Interviewer: The target is the bacterial ribonuclease VapC: MLIDAERTALDLDALIADDDEPAIAAITVAELGVGVEVATGRRKQARTAFLDDVVATLPIIDYDLDVARAHTRLLVAVRAAGRPRGAHDLLIAATALATGRIVVTSDRPGFDGLPGVTVRRPG

The starting nanobody, numbered sequentially along its chain, is: DVQLVESGGGLVQPGGSLRLSCAASGFTSSIKAMGWFRQAPGKEREFIGAIYDLVDKAYYAISERGRFTISRDNSKNTLYLQMNSLRPEDTAVYYCAAALRISINYDEGDVYNYWGQGTLVTVSS

Structure prediction before any mutation:
Amino acid sequence: MLIDAERTALDLDALIADDDEPAIAAITVAELGVGVEVATGRRKQARTAFLDDVVATLPIIDYDLDVARAHTRLLVAVRAAGRPRGAHDLLIAATALATGRIVVTSDRPGFDGLPGVTVRRPG
Amino acid sequence: DVQLVESGGGLVQPGGSLRLSCAASGFTSSIKAMGWFRQAPGKEREFIGAIYDLVDKAYYAISERGRFTISRDNSKNTLYLQMNSLRPEDTAVYYCAAALRISINYDEGDVYNYWGQGTLVTVSS
């Protein structure tokens, strides 16, 4: 079911941070990009410009081998716990874990119980 | 929480100018964006524009034609809307809104967490 999937996919609710410096995982750029691509015409152009500004302003943390190794540890933990987690949430968490960052989100349950992953609410 | 209070509305003649203010108080450090919306009688709420703290840049509705300018004071707790060349169709209640997160849907009201009570602008001869 895709009820309001466009709006849900467009909400950025998770950053990763060193206490002094916010960043976003590369997967988060893809999530924001959905909102650009489902828009049309001048709305798409405006959202493209906004996303370009965000990407130019924040460090983007790539999915590299260190992230992949952290991601493996999280996947094993999720499998052992028997509780499925969102694939994108695990990618964000892995990126934070690999780079010594915390996850800043209002949606804490998506990230609770992941070993080594620290979660804080915005604000 | 956050409280938003708009002021500066009133009666103005066509072609005139008006500056609206929105004062934010409370836990304002949690705000990531502030914006302006308006609602004319019998119409849906309409996005005017917003400023995001992260980018420190105003983003305007596609329909905006350069008559309106959004800015804020140095403390970032007061948002302004400068309206020039006003027309009768600009008659509406103008609302200030604040968002706690970054959203690609910055032009949609449902991403804004806090709203003021609005200030009425009437453009009439």
């Amino acid at each position: 079911m895709l009820i309001d999937a466009e709006r849900t996919a467009l909400d950025l609710d998770a950053l990763i941070a060193d206490d002094d410096e916010p960043a976003i995982a590369a997967i988060t750029v893809a999530e924001l990009g959905v909102g650009v691509e489902v828009a049309t015409g001048r709305r798409k152009q405006a959202r493209t410009a906004f996303l370009d500004d965000v990407v130019a302003t924040l460090p983007i943390i790539d999915y590299d081998l260190d992230v992949a190794r952290a991601h493996t540890r999280l996947l094993v933990a999720v499998r052992a716990a028997g509780r499925p987690r969102g694939a994108h949430d695990l990618l964000i968490a892995a990126t934070a874990l690999a780079t010594g960052r915390i996850v800043v989100t209002s949606d804490r349950p998506g990230f609770d119980g992941l070993p080594g992953v620290t979660v804080r609410r915005p604000g | 929480d956050v409280q938003l209070v708009e002021s500066g509305g009133g009666l103005v003649q066509p072609g005139g100018s008006l500056r609206l203010s929105c004062a934010a108080s409370g836990f304002t450090s949690s705000i990531k964006a502030m914006g302006w919306f308006r609602q004319a009688p019998g119409k849906e709420r309409e996005f005017i524009g917003a400023i995001y703290d992260l980018v420190d840049k105003a983003y305007y509705a596609i329909s905006e034609r350069g008559r309106f300018t959004i800015s804020r004071d140095n403390s970032k707790n007061t948002l302004y809307l400068q309206m020039n060349s006003l027309r009768p169709e600009d008659t509406a209640v103008y609302y200030c809104a604040a968002a706690l997160r970054i959203s690609i849907n910055y032009d949609e009201g449902d991403v804004y967490n806090y709203w003021g009570q609005g200030t009425l602008v009437t453009v009439s001869s």

Every structure here is modelled, so each effect on binding is a prediction rather than a measurement. What does I102Y in the binder's CDR3 do?

Designer: It underperforms in silico. I102 lies against the target's L12 and F50 and shares a backbone hydrogen bond with L12. Tyrosine may be too bulky there, though the variant has no reliable pose to inspect.

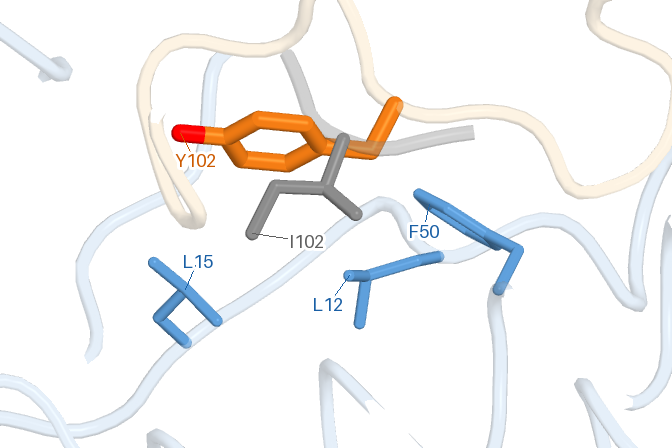
I102Y near the target's L12, L15 and F50, with the old side chain gray, the new one orange and target residues blue. These views use one predicted model apiece and draw its polar contacts as dashes; a bond that most other predictions lack is treated as absent in the text.

Interviewer: What about Y106F, in the same loop?

Designer: Predicted binding is far stronger, and this becomes the parent sequence. Tyrosine meets the target's F50, while phenylalanine also reaches A46 and R47. Losing the hydroxyl probably lets the ring settle against that helix without burying a polar group.

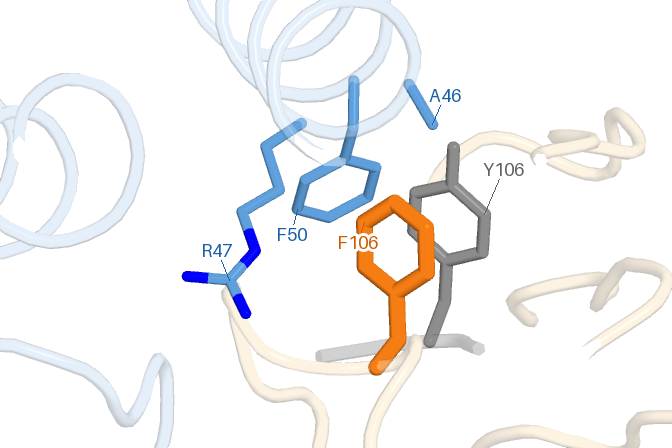
Y106F beside the target's A46, R47 and F50.

Interviewer: And R101D, S103P and F106I together?

Designer: That variant is far inferior by the score, and cannot be placed with confidence. In the parent sequence, R101 forms salt bridges with the target's D11 and D13, and S103 hydrogen-bonds to its L10 and D11. Charge reversal, a rigid proline or the loss of the F106 ring could each be responsible.

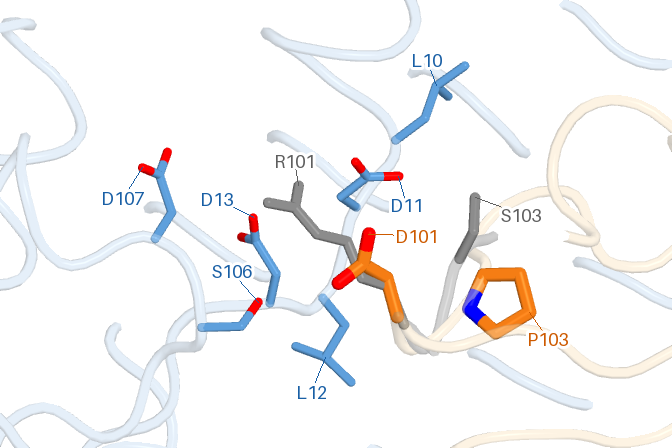
R101D and S103P laid onto the parent sequence's pose, near the target's L10, D11, L12 and D13.

Interviewer: How do Y52I and V55F in CDR2 fare with N105G in CDR3?

Designer: The modelled interface improves, so all three carry forward. I52 keeps the contact with the target's F50, and F55 extends beyond its F50 and D53 to V54 and T57. G105 only grazes the target's R47, where asparagine rested, and the binder's E108 gains a salt bridge to R43. No single substitution can take the credit.

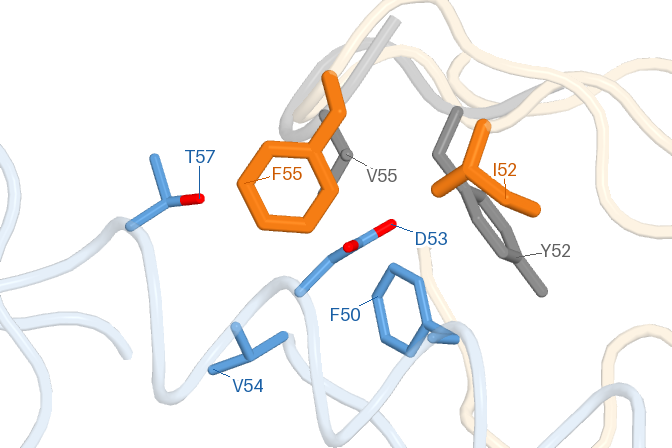
V55F and Y52I beside the target's F50, D53, V54 and T57.

Interviewer: What happens with D107W in CDR3?

Designer: It is predicted to destabilize the complex greatly. The binder's aspartate pairs with the target's R43 and R47, whereas tryptophan leans on A46. That nonpolar contact seems a poor exchange for balancing their positive charge.

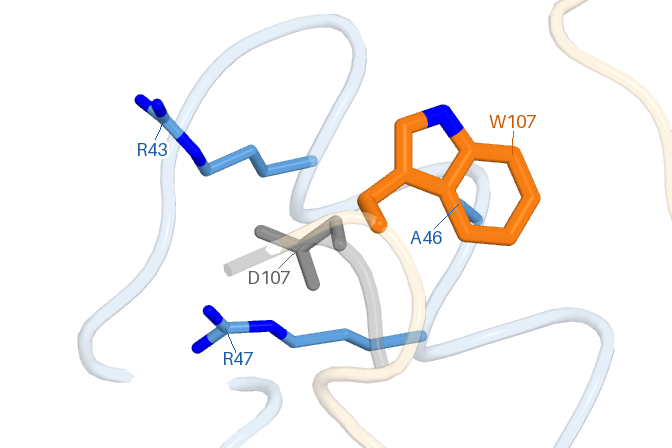
D107W with the target's R43, A46 and R47.

Interviewer: Suppose K57Q, S103R and D110F are combined?

Designer: Predicted binding is much weaker, and no dependable pose emerges. Glutamine cannot keep K57's salt bridge to the target's D53, and arginine may crowd the target's loop from L10 to L12. The binder's D110 has no consistent partner to lose. The individual effects remain unresolved.

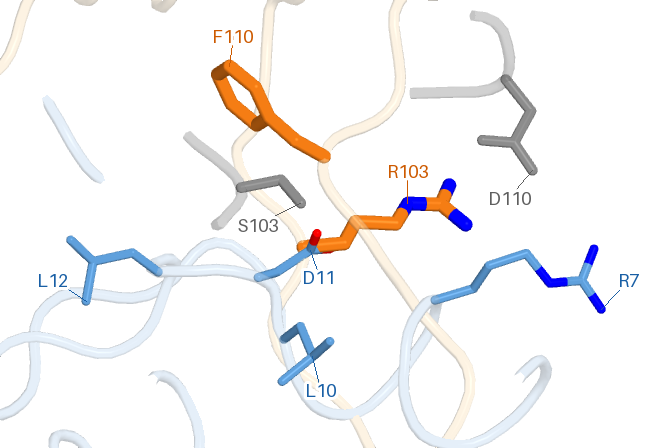
D110F and S103R laid onto the parent sequence's pose, near the target's R7, L10, D11 and L12.

Interviewer: What does Y59I do in CDR2?

Designer: The modelled interface deteriorates sharply. Tyrosine covers the target's A49, F50 and D53 and hydrogen-bonds to D53. Isoleucine retains only F50, suggesting that both reach and the polar tip matter.

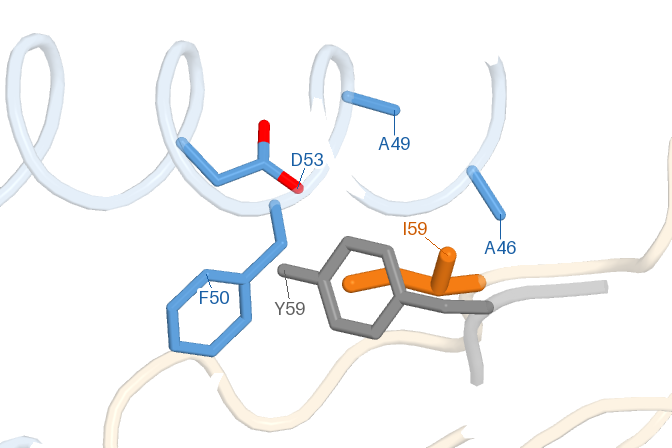
Y59I beside the target's A46, A49, F50 and D53.

Interviewer: And K32R in CDR1, alongside F55L and G105Y?

Designer: It is about level by the score, so the parent sequence stays. R32 reaches the target's P122, L55 keeps phenylalanine's partners, and Y105 meets the target's R7, G35 and R47. Salt bridges to R7 also appear, but the binder's I104 loses its packing and backbone hydrogen bond with L10. Gains and losses may cancel.

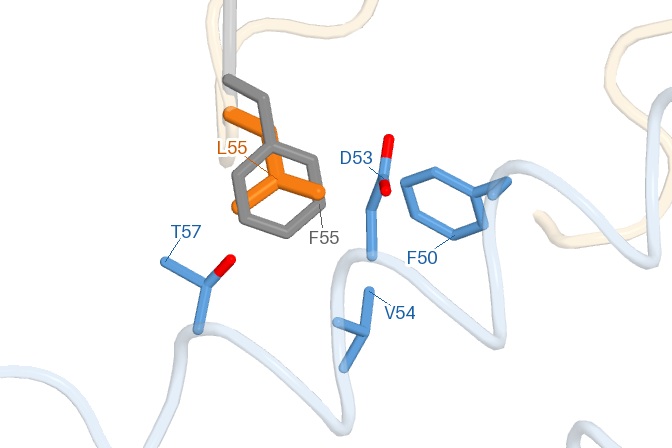
F55L against the target's F50, D53, V54 and T57.

Interviewer: What if F55V alone restores the valine?

Designer: It outperforms in silico and becomes the parent sequence. Valine keeps the target's F50, D53 and V54 but gives up T57, while the binder's R101 trades packing against D13 for a hydrogen bond to the target's S106. The contacts do not clearly explain the gain. It does imply that the earlier improvement comes from Y52I, N105G or both.

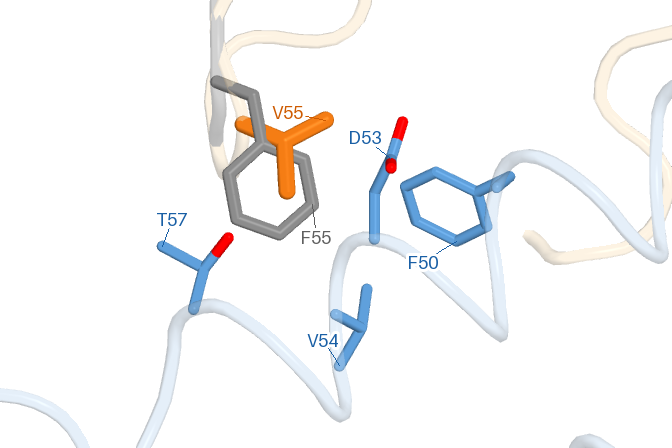
F55V against the target's F50, D53, V54 and T57.

Interviewer: How does S103K in CDR3 compare?

Designer: Predicted binding is weaker. Serine hydrogen-bonds to the backbone of the target's L10, while lysine rests against D11 without forming a salt bridge. A nearby opposite charge apparently cannot replace a short, well-placed hydroxyl.

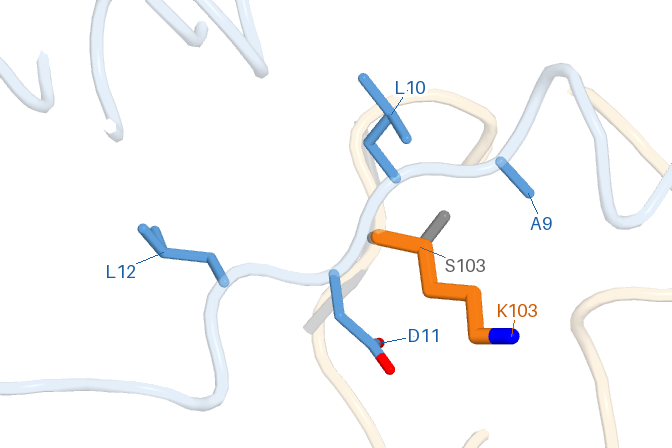
S103K near the target's A9, L10, D11 and L12.

Interviewer: And G105D, just along the loop?

Designer: Predicted binding is essentially unchanged, and glycine stays. Glycine merely brushes the target's L10 and R47. Aspartate gains a salt bridge to the target's R7 but approaches the like-charged D11, and the binder's hydrogen bonds from S103 to L10 and I104 to R47 disappear. These effects plausibly offset one another.

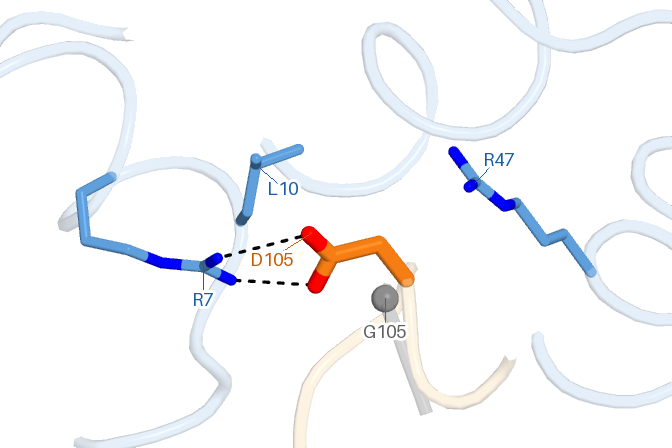
G105D with the target's R7, L10 and R47.

Interviewer: Back in CDR2, what about I52W?

Designer: It is inferior by the score. Either side chain touches the target's F50, but with tryptophan the binder's V55 loses contact with F50 and V54. The large ring may displace its neighbour.

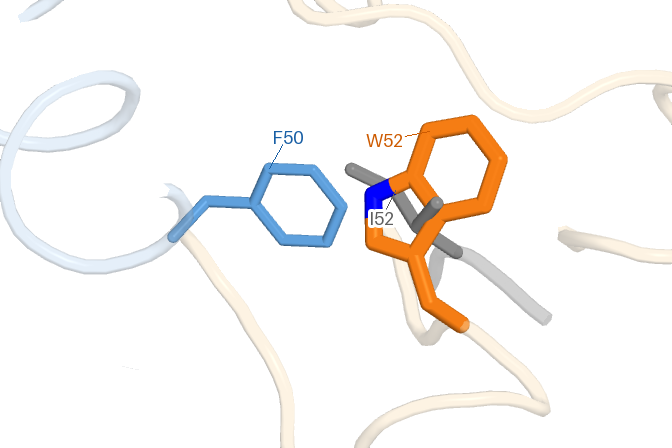
I52W beside the target's F50.

Interviewer: What does Y59M give?

Designer: This variant underperforms in silico. Methionine still covers the target's A49, F50 and D53, but lacks the hydrogen bond to D53. That loss is a likely cause, although framework contacts also shift around the target's R42 and R43.

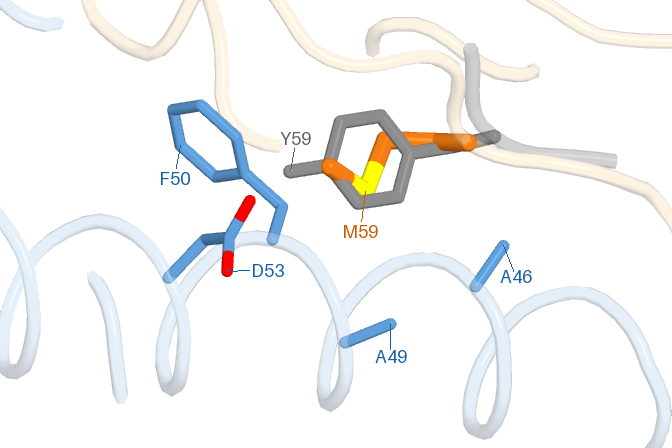
Y59M beside the target's A46, A49, F50 and D53.

Interviewer: How about I102W in CDR3?

Designer: The modelled interface deteriorates. The backbone hydrogen bond and packing with the target's L12 survive, but the side chain leaves F50 for L15. Together with I102Y, this suggests that large aromatics fit poorly between L12 and F50.

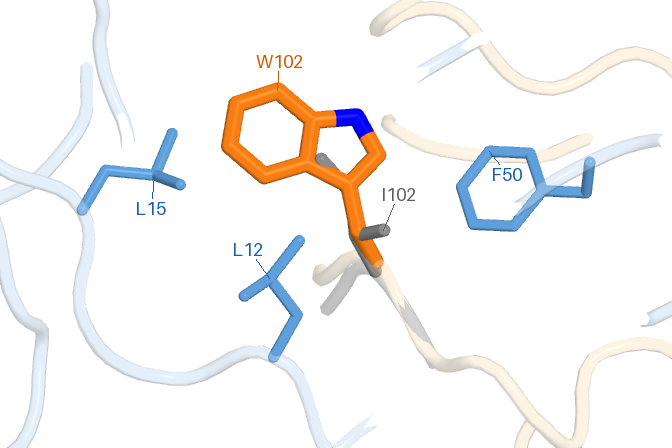
I102W among the target's L12, L15 and F50.

Interviewer: And I102W combined with Y59F and G105Y?

Designer: Together they are predicted to destabilize the complex severely. F59 cannot hydrogen-bond to the target's D53, W102 again leaves F50, and Y105 lies against the target's G35 and R47. Binder positions 102 to 104 also lose their hydrogen bonds to the target's L10 and L12. Loosening that pairing probably contributes, though the blame cannot be apportioned.

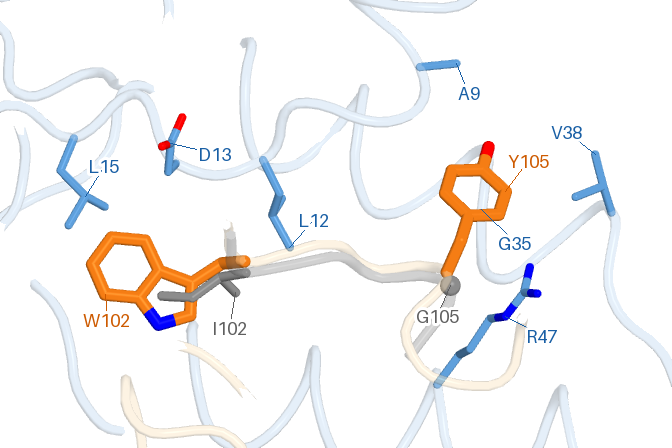
I102W and G105Y near the target's L12, L15, G35 and R47.

Interviewer: What is the effect of I52T?

Designer: Predicted binding weakens. Both residues touch the target's F50, so the contacts leave this unexplained. The smaller, more polar threonine may simply cover that ring less well.

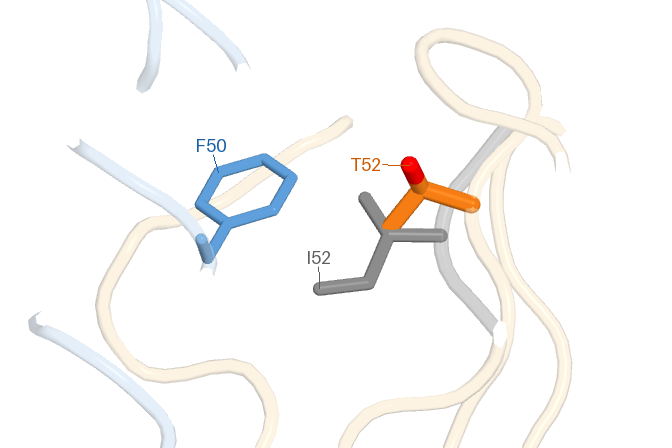
I52T beside the target's F50.

Interviewer: Which design is best overall?

Designer: The one carrying Y52I, N105G and Y106F. It far outperforms the start in silico, with a confidently predicted interface: DVQLVESGGGLVQPGGSLRLSCAASGFTSSIKAMGWFRQAPGKEREFIGAIIDLVDKAYYAISERGRFTISRDNSKNTLYLQMNSLRPEDTAVYYCAAALRISIGFDEGDVYNYWGQGTLVTVSS

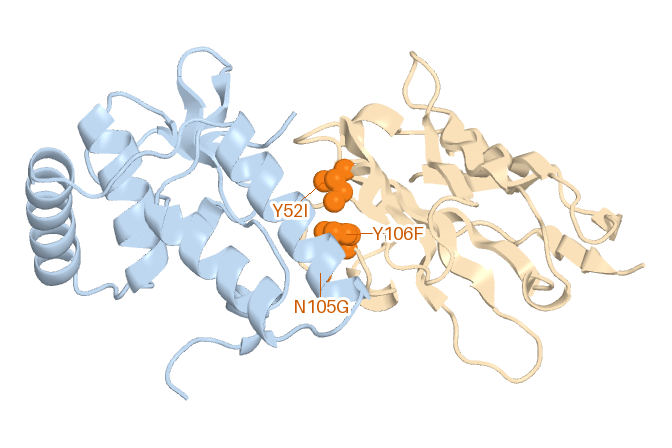
The final complex, with the target pale blue, the binder pale orange and side chains that differ from the start as orange spheres.

Interviewer: What does this target want from a binder?

Designer: The predictions favor a close nonpolar fit around the target's F50, built from isoleucine at binder positions 52, 102 and 104, valine at 55 and phenylalanine at 106. Tyrosine at 59 adds a hydrogen bond to the target's D53. They also favor keeping the backbones of I102 and I104 paired with the target's L12 and L10, with a small serine at 103, though I104's role is inferred from contacts alone.

Around that core, the binder's D107 matches the target's R43 and R47. K57 and R101 pair with the target's D53 and D11, although neither is varied alone, and position 105 accepts glycine or aspartate. The predictions disfavor large aromatics at 102, tryptophan or threonine at 52, lysine at 103, and giving up either the tyrosine at 59 or the negative charge at 107.